The binder covers a surface in two parts. One is a helical face with greasy leucines set among acidic residues; the other is the exposed edge of a strand, flanked by basic side chains. The target is NADH-quinone oxidoreductase, from the Terrabacteria group, and the chain shown may be one domain of it. The enzyme passes electrons from NADH to a quinone in respiration. Every structure and every effect on binding described here was computed, not measured.

Target sequence: MGIERERLLETMYELRELGFDRLTMVTAVDRGEYFVLVYRLKSRTLSAGLFVKTKVPRDETQVASVYEVWPAADWQEREVFDLFGIEFLGHPDLRRILLPEEWVGHPLRKDYSDPRVIRRPDYT

Starting binder sequence: QSALEMIQRFLSIFFRAAESKDMLVRIVDDDDDDFDDDDDDSYYEQIIKSFKNLMSFLARLLKRHQ

The binder, a 66-residue minibinder, runs helix, strand, acidic loop, helix. In the starting design, Phe10 and Ile13 of the first helix sat against the target's Leu18, Phe20 and Leu15, while Arg16 paired with the target's Glu14. Binder residues 24 to 28 lined up beside the target's strand at residues 49 to 53, joined backbone to backbone, with Val25 and Ile27 on the target's Leu50. In the acidic loop, Asp33 and Asp38 formed salt bridges with the target's Arg40 and Lys53, and Phe35 filled a pocket made by the target's Met25, Thr27, Val38 and Phe51. From the second helix, Phe57 lay on the target's Leu46 and Ala48.

## Design 1: D33Y

This swap replaced a loop aspartate, which held a salt bridge with the target's Arg40, with a tyrosine. The design ranked level with the starting one, which stayed the working design. Tyr33 rested on the target's Phe51, and the binder's Asp31 took over the salt bridge to Arg40, though Asp30 lost its contacts with Arg40, Ser47 and Ala48. Probably the new aromatic contact and the replacement charge pair offset what was lost.

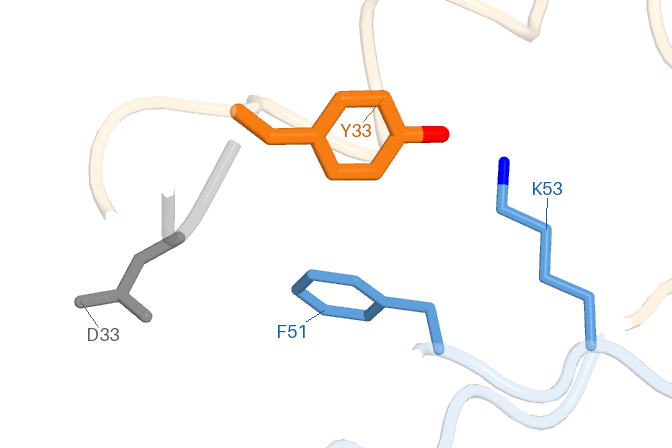
The D33Y swap, with the old side chain in gray, the new one in orange and the target's Phe51 and Lys53 in blue; the old binder is laid onto the new pose. Here and below, any dashes link polar atoms that lie close in one sampled model; the description keeps to bonds found in a majority of the models.

## Design 2: V25Q, D34Y and F57W

Val25, in the strand, packed on the target's Leu50. Asp34 only grazed the target's Phe51, and Phe57 covered Leu46 and Ala48. With all three changed, the design was predicted to bind far more weakly and was dropped. The model gave it no trustworthy placement, so there were no new contacts to read. A polar glutamine facing Leu50 is a plausible problem, but the three swaps cannot be separated.

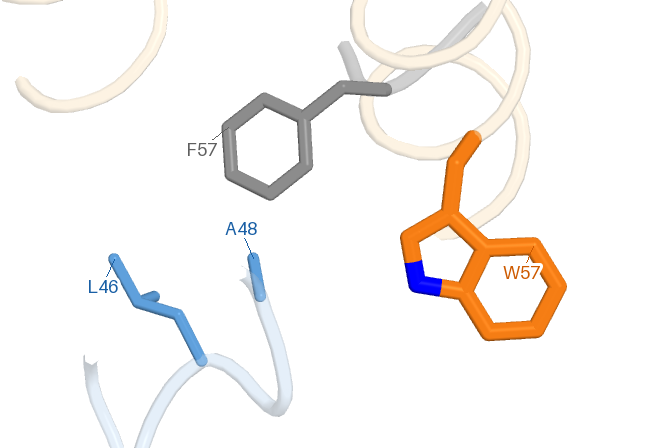
The F57W swap beside the target's Leu46 and Ala48, with the variant laid onto the earlier design's pose.

## Design 3: R9L, D30H and F35M

Arg9 lay along the target's Leu18. Asp30 bonded through its backbone to the target's Arg40 and touched Ser47 and Ala48, while Phe35 occupied its pocket and bonded through its backbone to Lys53. This design ranked far lower, and the working design stood. Again the binder could not be placed reliably. Methionine lacks phenylalanine's flat ring, which may have cost contact in the pocket, but any of the three could be responsible.

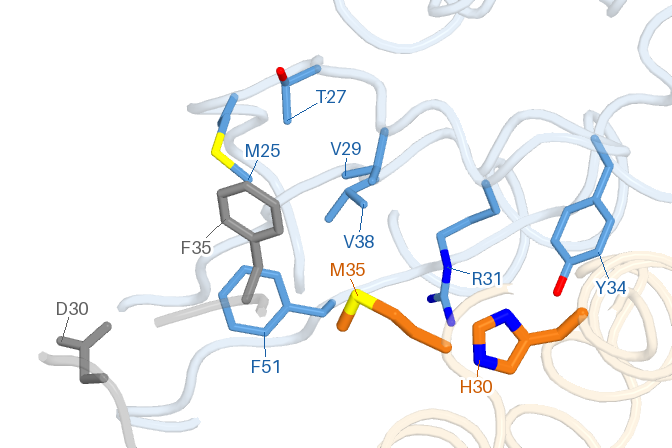
The F35M and D30H swaps near the target's Met25, Thr27, Val29, Arg31, Tyr34, Val38 and Phe51, with the variant laid onto the earlier design's pose.

## Design 4: K21G and D30A

Lys21, in the turn after the first helix, just reached the target's Lys55. Asp30 had the contacts with Arg40, Ser47 and Ala48 described above. The pair was expected to enhance affinity, and both swaps were carried forward. Ala30 kept the backbone bond to Arg40 and the contact with Ala48, giving up only Ser47, and the binder's Met6 now reached the target's Leu18. Taking a positive charge away from Lys55 may have helped, though the share owed to each swap is unknown.

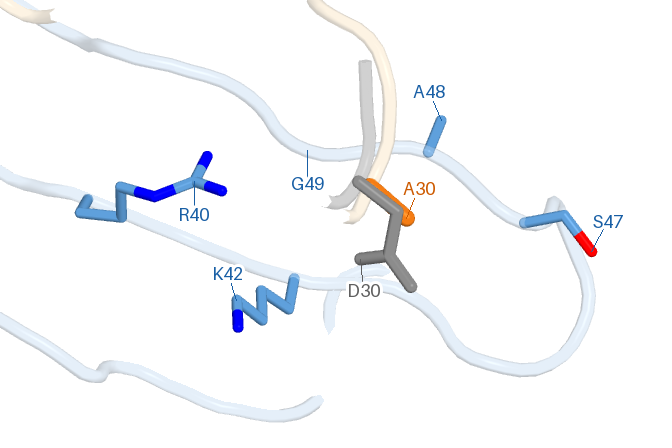
The D30A swap, with the target's Arg40, Lys42, Ser47, Ala48 and Gly49.

## Design 5: R26S and V28G

Both residues sat in the pairing strand. Arg26 was bonded backbone to backbone with the target's Phe51; Val28 was bonded likewise to Gly49 and also packed on Gly49 and Phe51. The design was predicted to bind more weakly and was set aside. Both backbone pairings survived, and Asp22 even gained a salt bridge with the target's Arg7, but Gly28 had no side chain to cover Phe51. That loss is a likely contributor; the effect of Ser26 could not be told apart here.

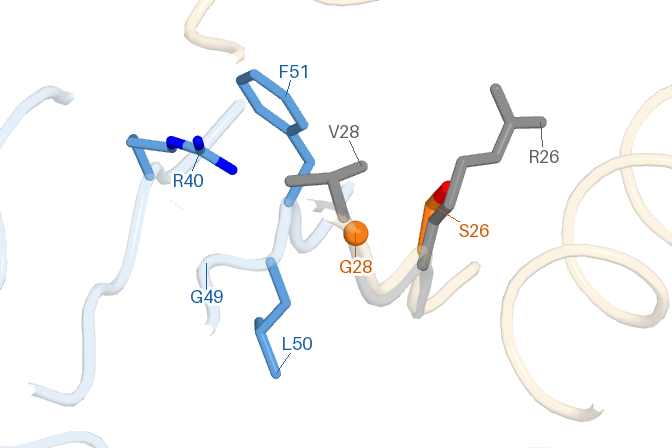
The V28G and R26S swaps, with the target's Arg40, Gly49, Leu50 and Phe51.

## Design 6: R9K and S20E

In the working design Arg9 paired with the target's Glu17 and lay on Leu18, while Ser20 packed against the target's Arg7. Together the swaps were expected to reduce affinity, and neither was kept. Lys9 paired with Glu14 instead of Glu17, and Glu20 held no lasting contact, not even with the basic Arg7. The lost contact at position 20 may have mattered, but the two swaps were not tested apart.

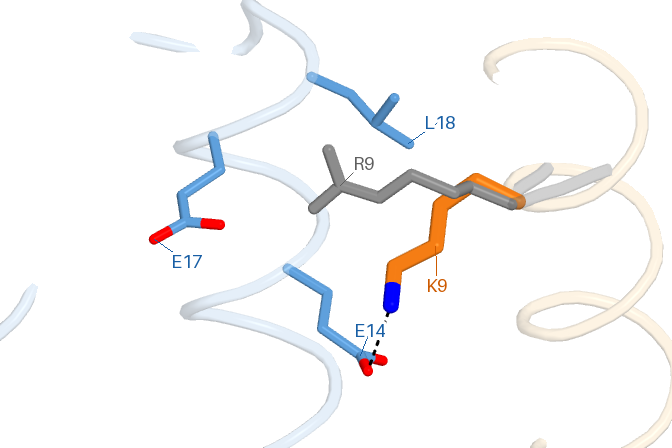
The R9K swap, with the target's Glu14, Glu17 and Leu18.

## Design 7: R26S

Here the strand arginine was changed alone; its listed contact was the backbone pairing with the target's Phe51. The design ranked lower, so Arg26 stayed. Ser26 kept that pairing, Met6 reached the target's Leu46, and Asp22 formed a salt bridge with Arg7. Nothing in these contacts explains the drop.

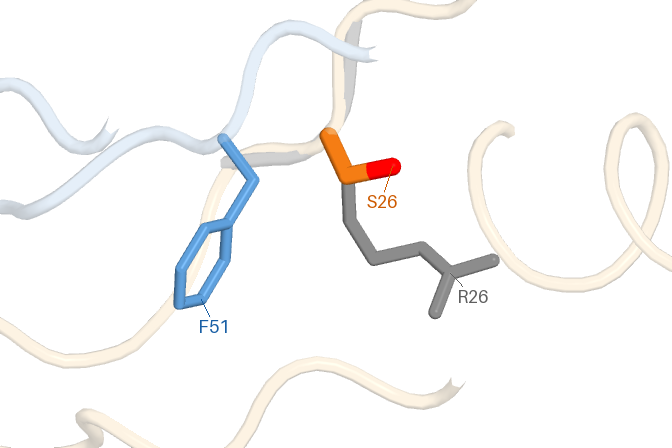
The R26S swap beside the target's Phe51.

## Design 8: D22N

Asp22, just before the strand, bonded through its backbone to the target's Thr54 and Lys55. Its side chain lay against Lys55 but also close to Glu4, which carries the same negative charge. The swap was predicted to bind more tightly and became part of the working design. Asn22 kept both backbone bonds while its side-chain packing on Glu4 and Lys55 disappeared. Relief from the repulsion by Glu4 is the likely reason.

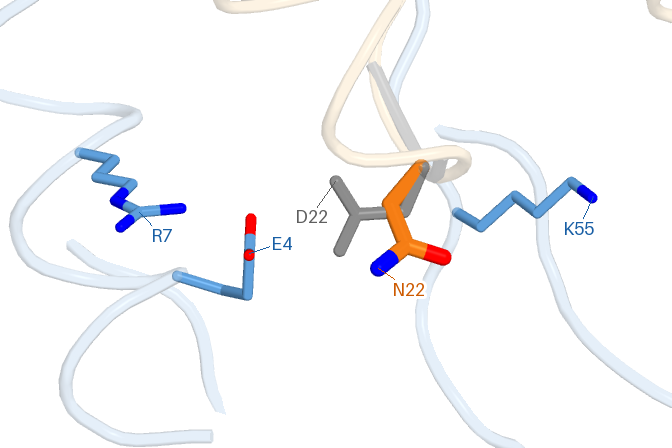
The D22N swap, with the target's Glu4, Arg7 and Lys55.

## Design 9: V28R and L61A

Val28 paired with the target's Gly49 and covered Phe51; Leu61, on the second helix, skimmed the target's Leu46. The two swaps together were predicted to weaken binding severely, and the working design was unchanged. No dependable placement came out of the model. A long charged side chain probably suits the spot over Phe51 poorly, although L61A may have contributed.

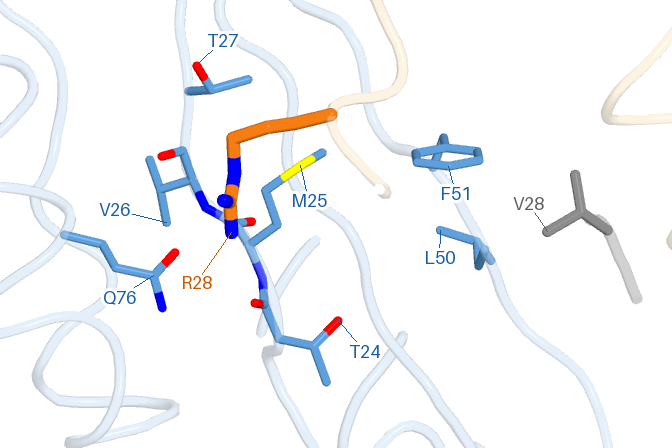
The V28R swap near the target's Thr24, Met25, Val26, Thr27, Leu50, Phe51 and Gln76, with the variant laid onto the earlier design's pose.

## Design 10: D39E, S42P and N53S

Asp39, late in the acidic loop, formed a salt bridge with the target's Arg31. Ser42 and Asn53 had no steady contact with the target. The trio ranked higher, and all three swaps went forward. Glu39 now bonded to Arg31 through its backbone and formed a salt bridge with Lys53, while Pro42 and Ser53 still stood clear of the target. The longer acidic side chain may have helped by reaching Lys53, but the other two swaps could have acted within the binder itself.

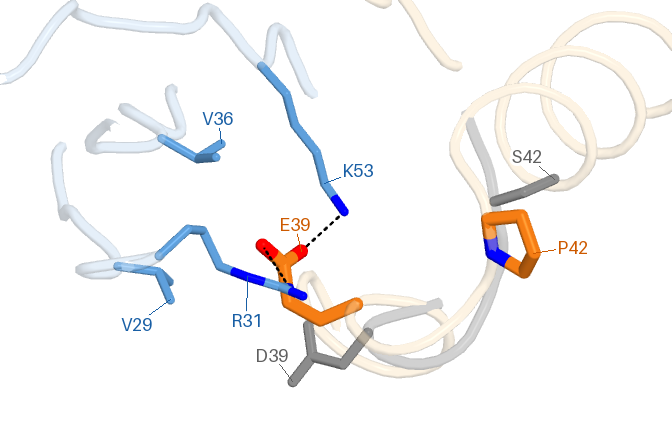
The D39E and S42P swaps, with the target's Val29, Arg31, Val36 and Lys53.

## Design 11: D34E, F35Y and S56P

Asp34 grazed the target's Phe51, Phe35 filled its pocket and bonded to Lys53, and Ser56 touched nothing on the target. The combination was predicted to bind about as well as before and was not adopted. Tyr35 stayed on Val38 and Phe51 but lost Met25, Thr27 and the backbone bond to Lys53. Met23, Leu24 and Glu39 gained contacts with the target's Thr54, Lys53 and Arg31, which may have balanced the account.

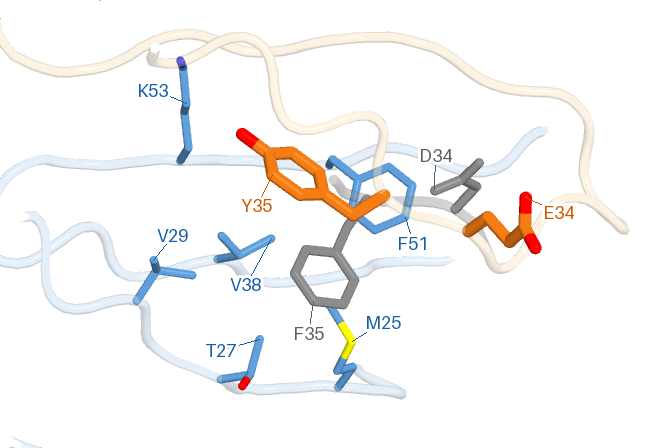
The F35Y and D34E swaps, with the target's Met25, Thr27, Val29, Val38, Phe51 and Lys53.

## Design 12: F35Y

This design changed only the pocket residue, whose ring touched the target's Met25, Thr27, Val38 and Phe51. No clear change in affinity was expected, and phenylalanine remained. Tyr35 kept every one of those contacts and the backbone bond to Lys53. An aromatic ring of nearly the same size probably fills the pocket equally well.

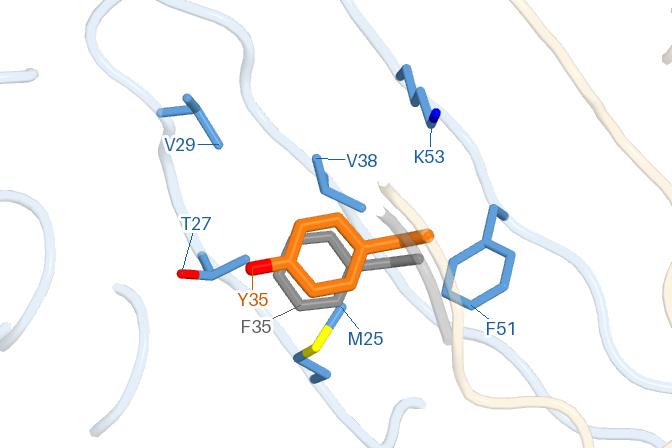
The F35Y swap, with the target's Met25, Thr27, Val29, Val38, Phe51 and Lys53.

## Design 13: R26S and F35Y

The strand arginine, paired with Phe51 and close to the like-charged Lys53 of the target, was changed along with the pocket phenylalanine. The design was predicted to bind more weakly and went no further. Ser26 kept its backbone pairing, Tyr35 touched only Met25 and Phe51, and Ile27 lost the target's Phe20. Since F35Y alone had made no difference, R26S is the likelier source of the loss.

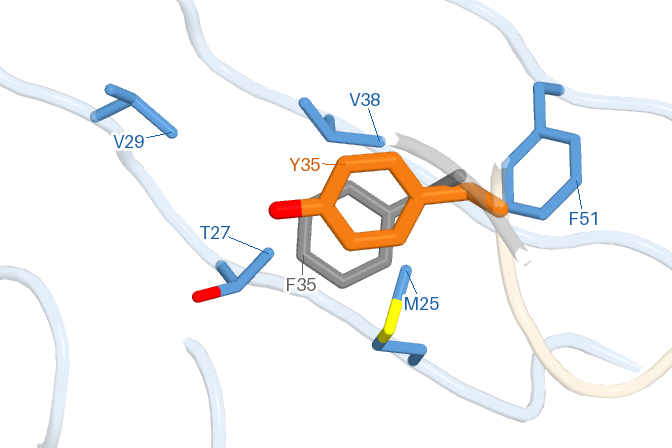
The F35Y swap, with the target's Met25, Thr27, Val29, Val38 and Phe51.

## Design 14: R26S, V28G and D32N

Two strand positions changed again, this time with Asp32, a loop residue bonded through its backbone to the target's Arg40. The trio was expected to reduce affinity, and the working design held. All the backbone bonds at these positions remained, and Asp33 found the target's Lys42. Gly28, however, lost its cover over Gly49 and Phe51, and Glu39 lost its salt bridge with Lys53. Less packing and less charge pairing both fit the result.

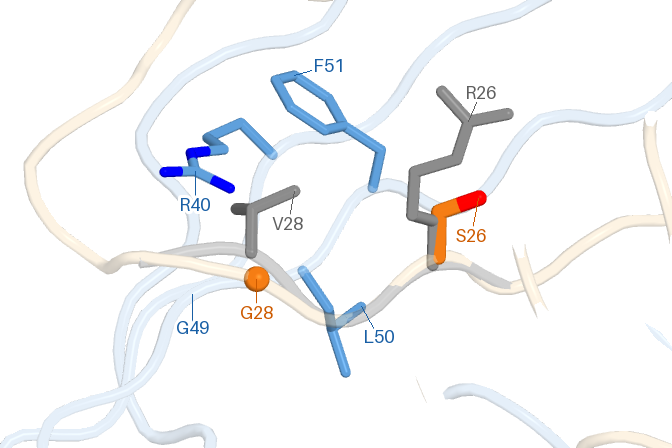
The V28G and R26S swaps, with the target's Arg40, Gly49, Leu50 and Phe51.

## Design 15: V28G

Taken alone, this swap removed the valine side chain that lay on the target's Gly49 and Phe51. The design ranked lower, and Val28 was retained. The backbone pairing with Gly49 persisted, and Arg26 now packed on Phe51, which evidently did not make up the difference. With the swap isolated, the lost greasy contact is the most natural explanation.

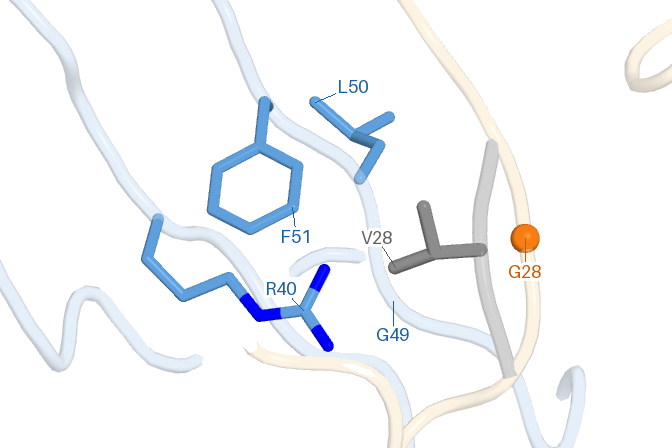
The V28G swap, with the target's Arg40, Gly49, Leu50 and Phe51.

## Design 16: R26S

The lone arginine swap returned, now in the updated working design, where Arg26 paired with Phe51 and sat near the target's Lys53. Once more it was predicted to bind more weakly, and the arginine stayed. The backbone pairing was intact and the like charge near Lys53 was gone, yet the ranking fell. Arg16 lost a hydrogen bond to the target's Thr11, but that also happened in the neutral F35Y design, so the contacts leave the cause open.

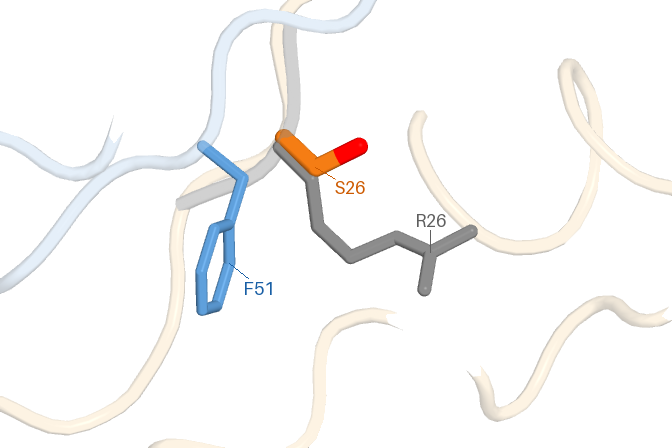
The R26S swap beside the target's Phe51.

## Design 17: Q1M, V25L and F35Y

Gln1 skimmed the target's Leu18, Val25 packed on Leu50, and Phe35 sat in its pocket. The three together ranked about even with the working design and were not taken up. Met1 settled on Leu18 and Leu25 spread over Leu15, Leu50 and Val52, but Met6 lost Leu18 and Tyr35 lost part of its pocket. The added greasy contacts probably only paid for those losses.

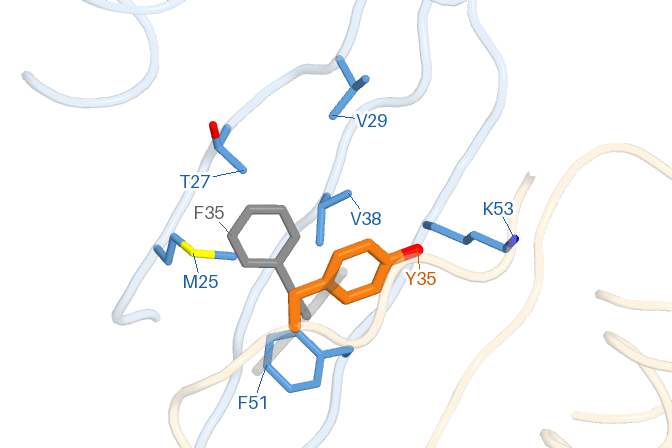
The F35Y swap, with the target's Met25, Thr27, Val29, Val38, Phe51 and Lys53.

## Design 18: D32N

This design changed Asp32 alone, with its backbone bond to the target's Arg40. It was expected to reduce affinity, so the aspartate was kept. Asn32 made the same bond. What it lacked was the negative charge, which probably favors binding near the basic Arg40 even without a direct salt bridge.

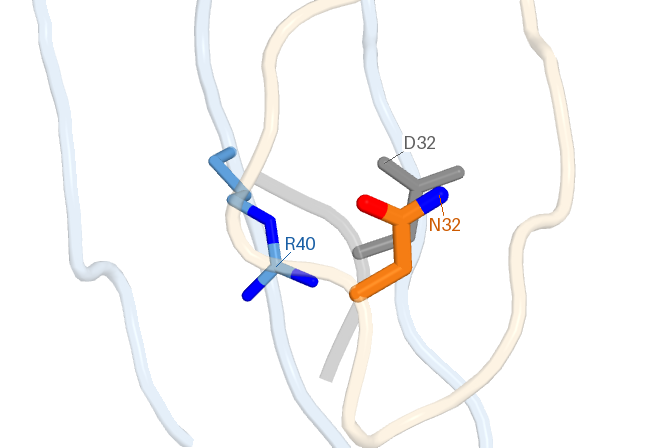
The D32N swap beside the target's Arg40.

## Design 19: D34E and D38T

Asp34 brushed the target's Phe51, while Asp38 held a salt bridge with Lys53. The pair ranked lower and was not carried forward. Glu34 made only glancing contacts with Met25, Arg40, Lys42 and Phe51, and Thr38 hardly touched Lys53. Losing the charge pair at position 38 is the likely cause, though D34E was never tested alone.

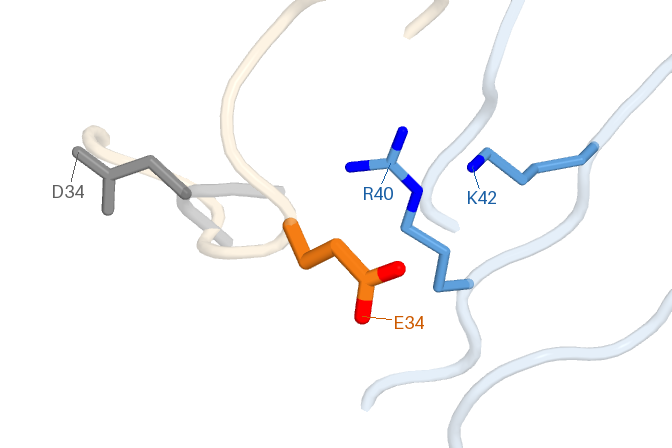
The D34E swap, with the target's Arg40 and Lys42 and the old binder laid onto the new pose.

## The best design

The best design overall was the one reached with D39E, S42P and N53S, which also carried K21G, D30A and D22N. It was predicted to bind far more tightly than the starting design.

Final binder sequence: QSALEMIQRFLSIFFRAAESGNMLVRIVDADDDDFDDDEDDPYYEQIIKSFKSLMSFLARLLKRHQ

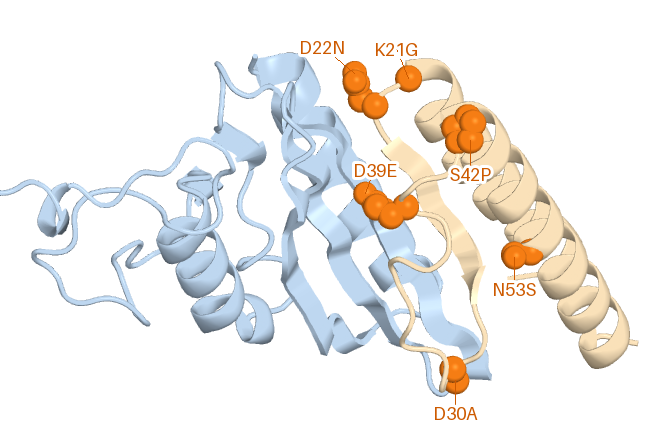
The whole final complex, with the target in pale blue, the binder in pale orange and the side chains that differ from the start shown as orange spheres.

## What this target wants from a binder

The predictions favor a strand laid along the target's residues 49 to 53, with small greasy side chains facing it. Val28 should stay: glycine alone lowered the ranking, and arginine appeared in a design that failed badly. At position 25, leucine was tolerated in a neutral combination, while glutamine belonged to a failed one. Arg26 is also worth keeping, for reasons the contacts do not show.

The pocket lined by the target's Met25, Thr27, Val38 and Phe51 favors an aromatic ring at position 35, where phenylalanine and tyrosine ranked alike. Methionine there was tried only within a failed combination.

Around the target's Arg31, Arg40 and Lys53, acidic side chains are favored, but not equally everywhere. Asp32 matters, Asp38 probably does, and Glu39 came with an improvement. Asp33 could become tyrosine without a clear cost, and Asp30 could become alanine in a design that improved.

Near the target's Glu4, negative charge is best avoided, as Asn22 showed. On the helical face, Phe10 and Ile13 supply greasy contact and Arg16 an opposite charge for Glu14, though none of these was varied. Arg9 looks worth keeping, with the caution that its swaps were always tested in company.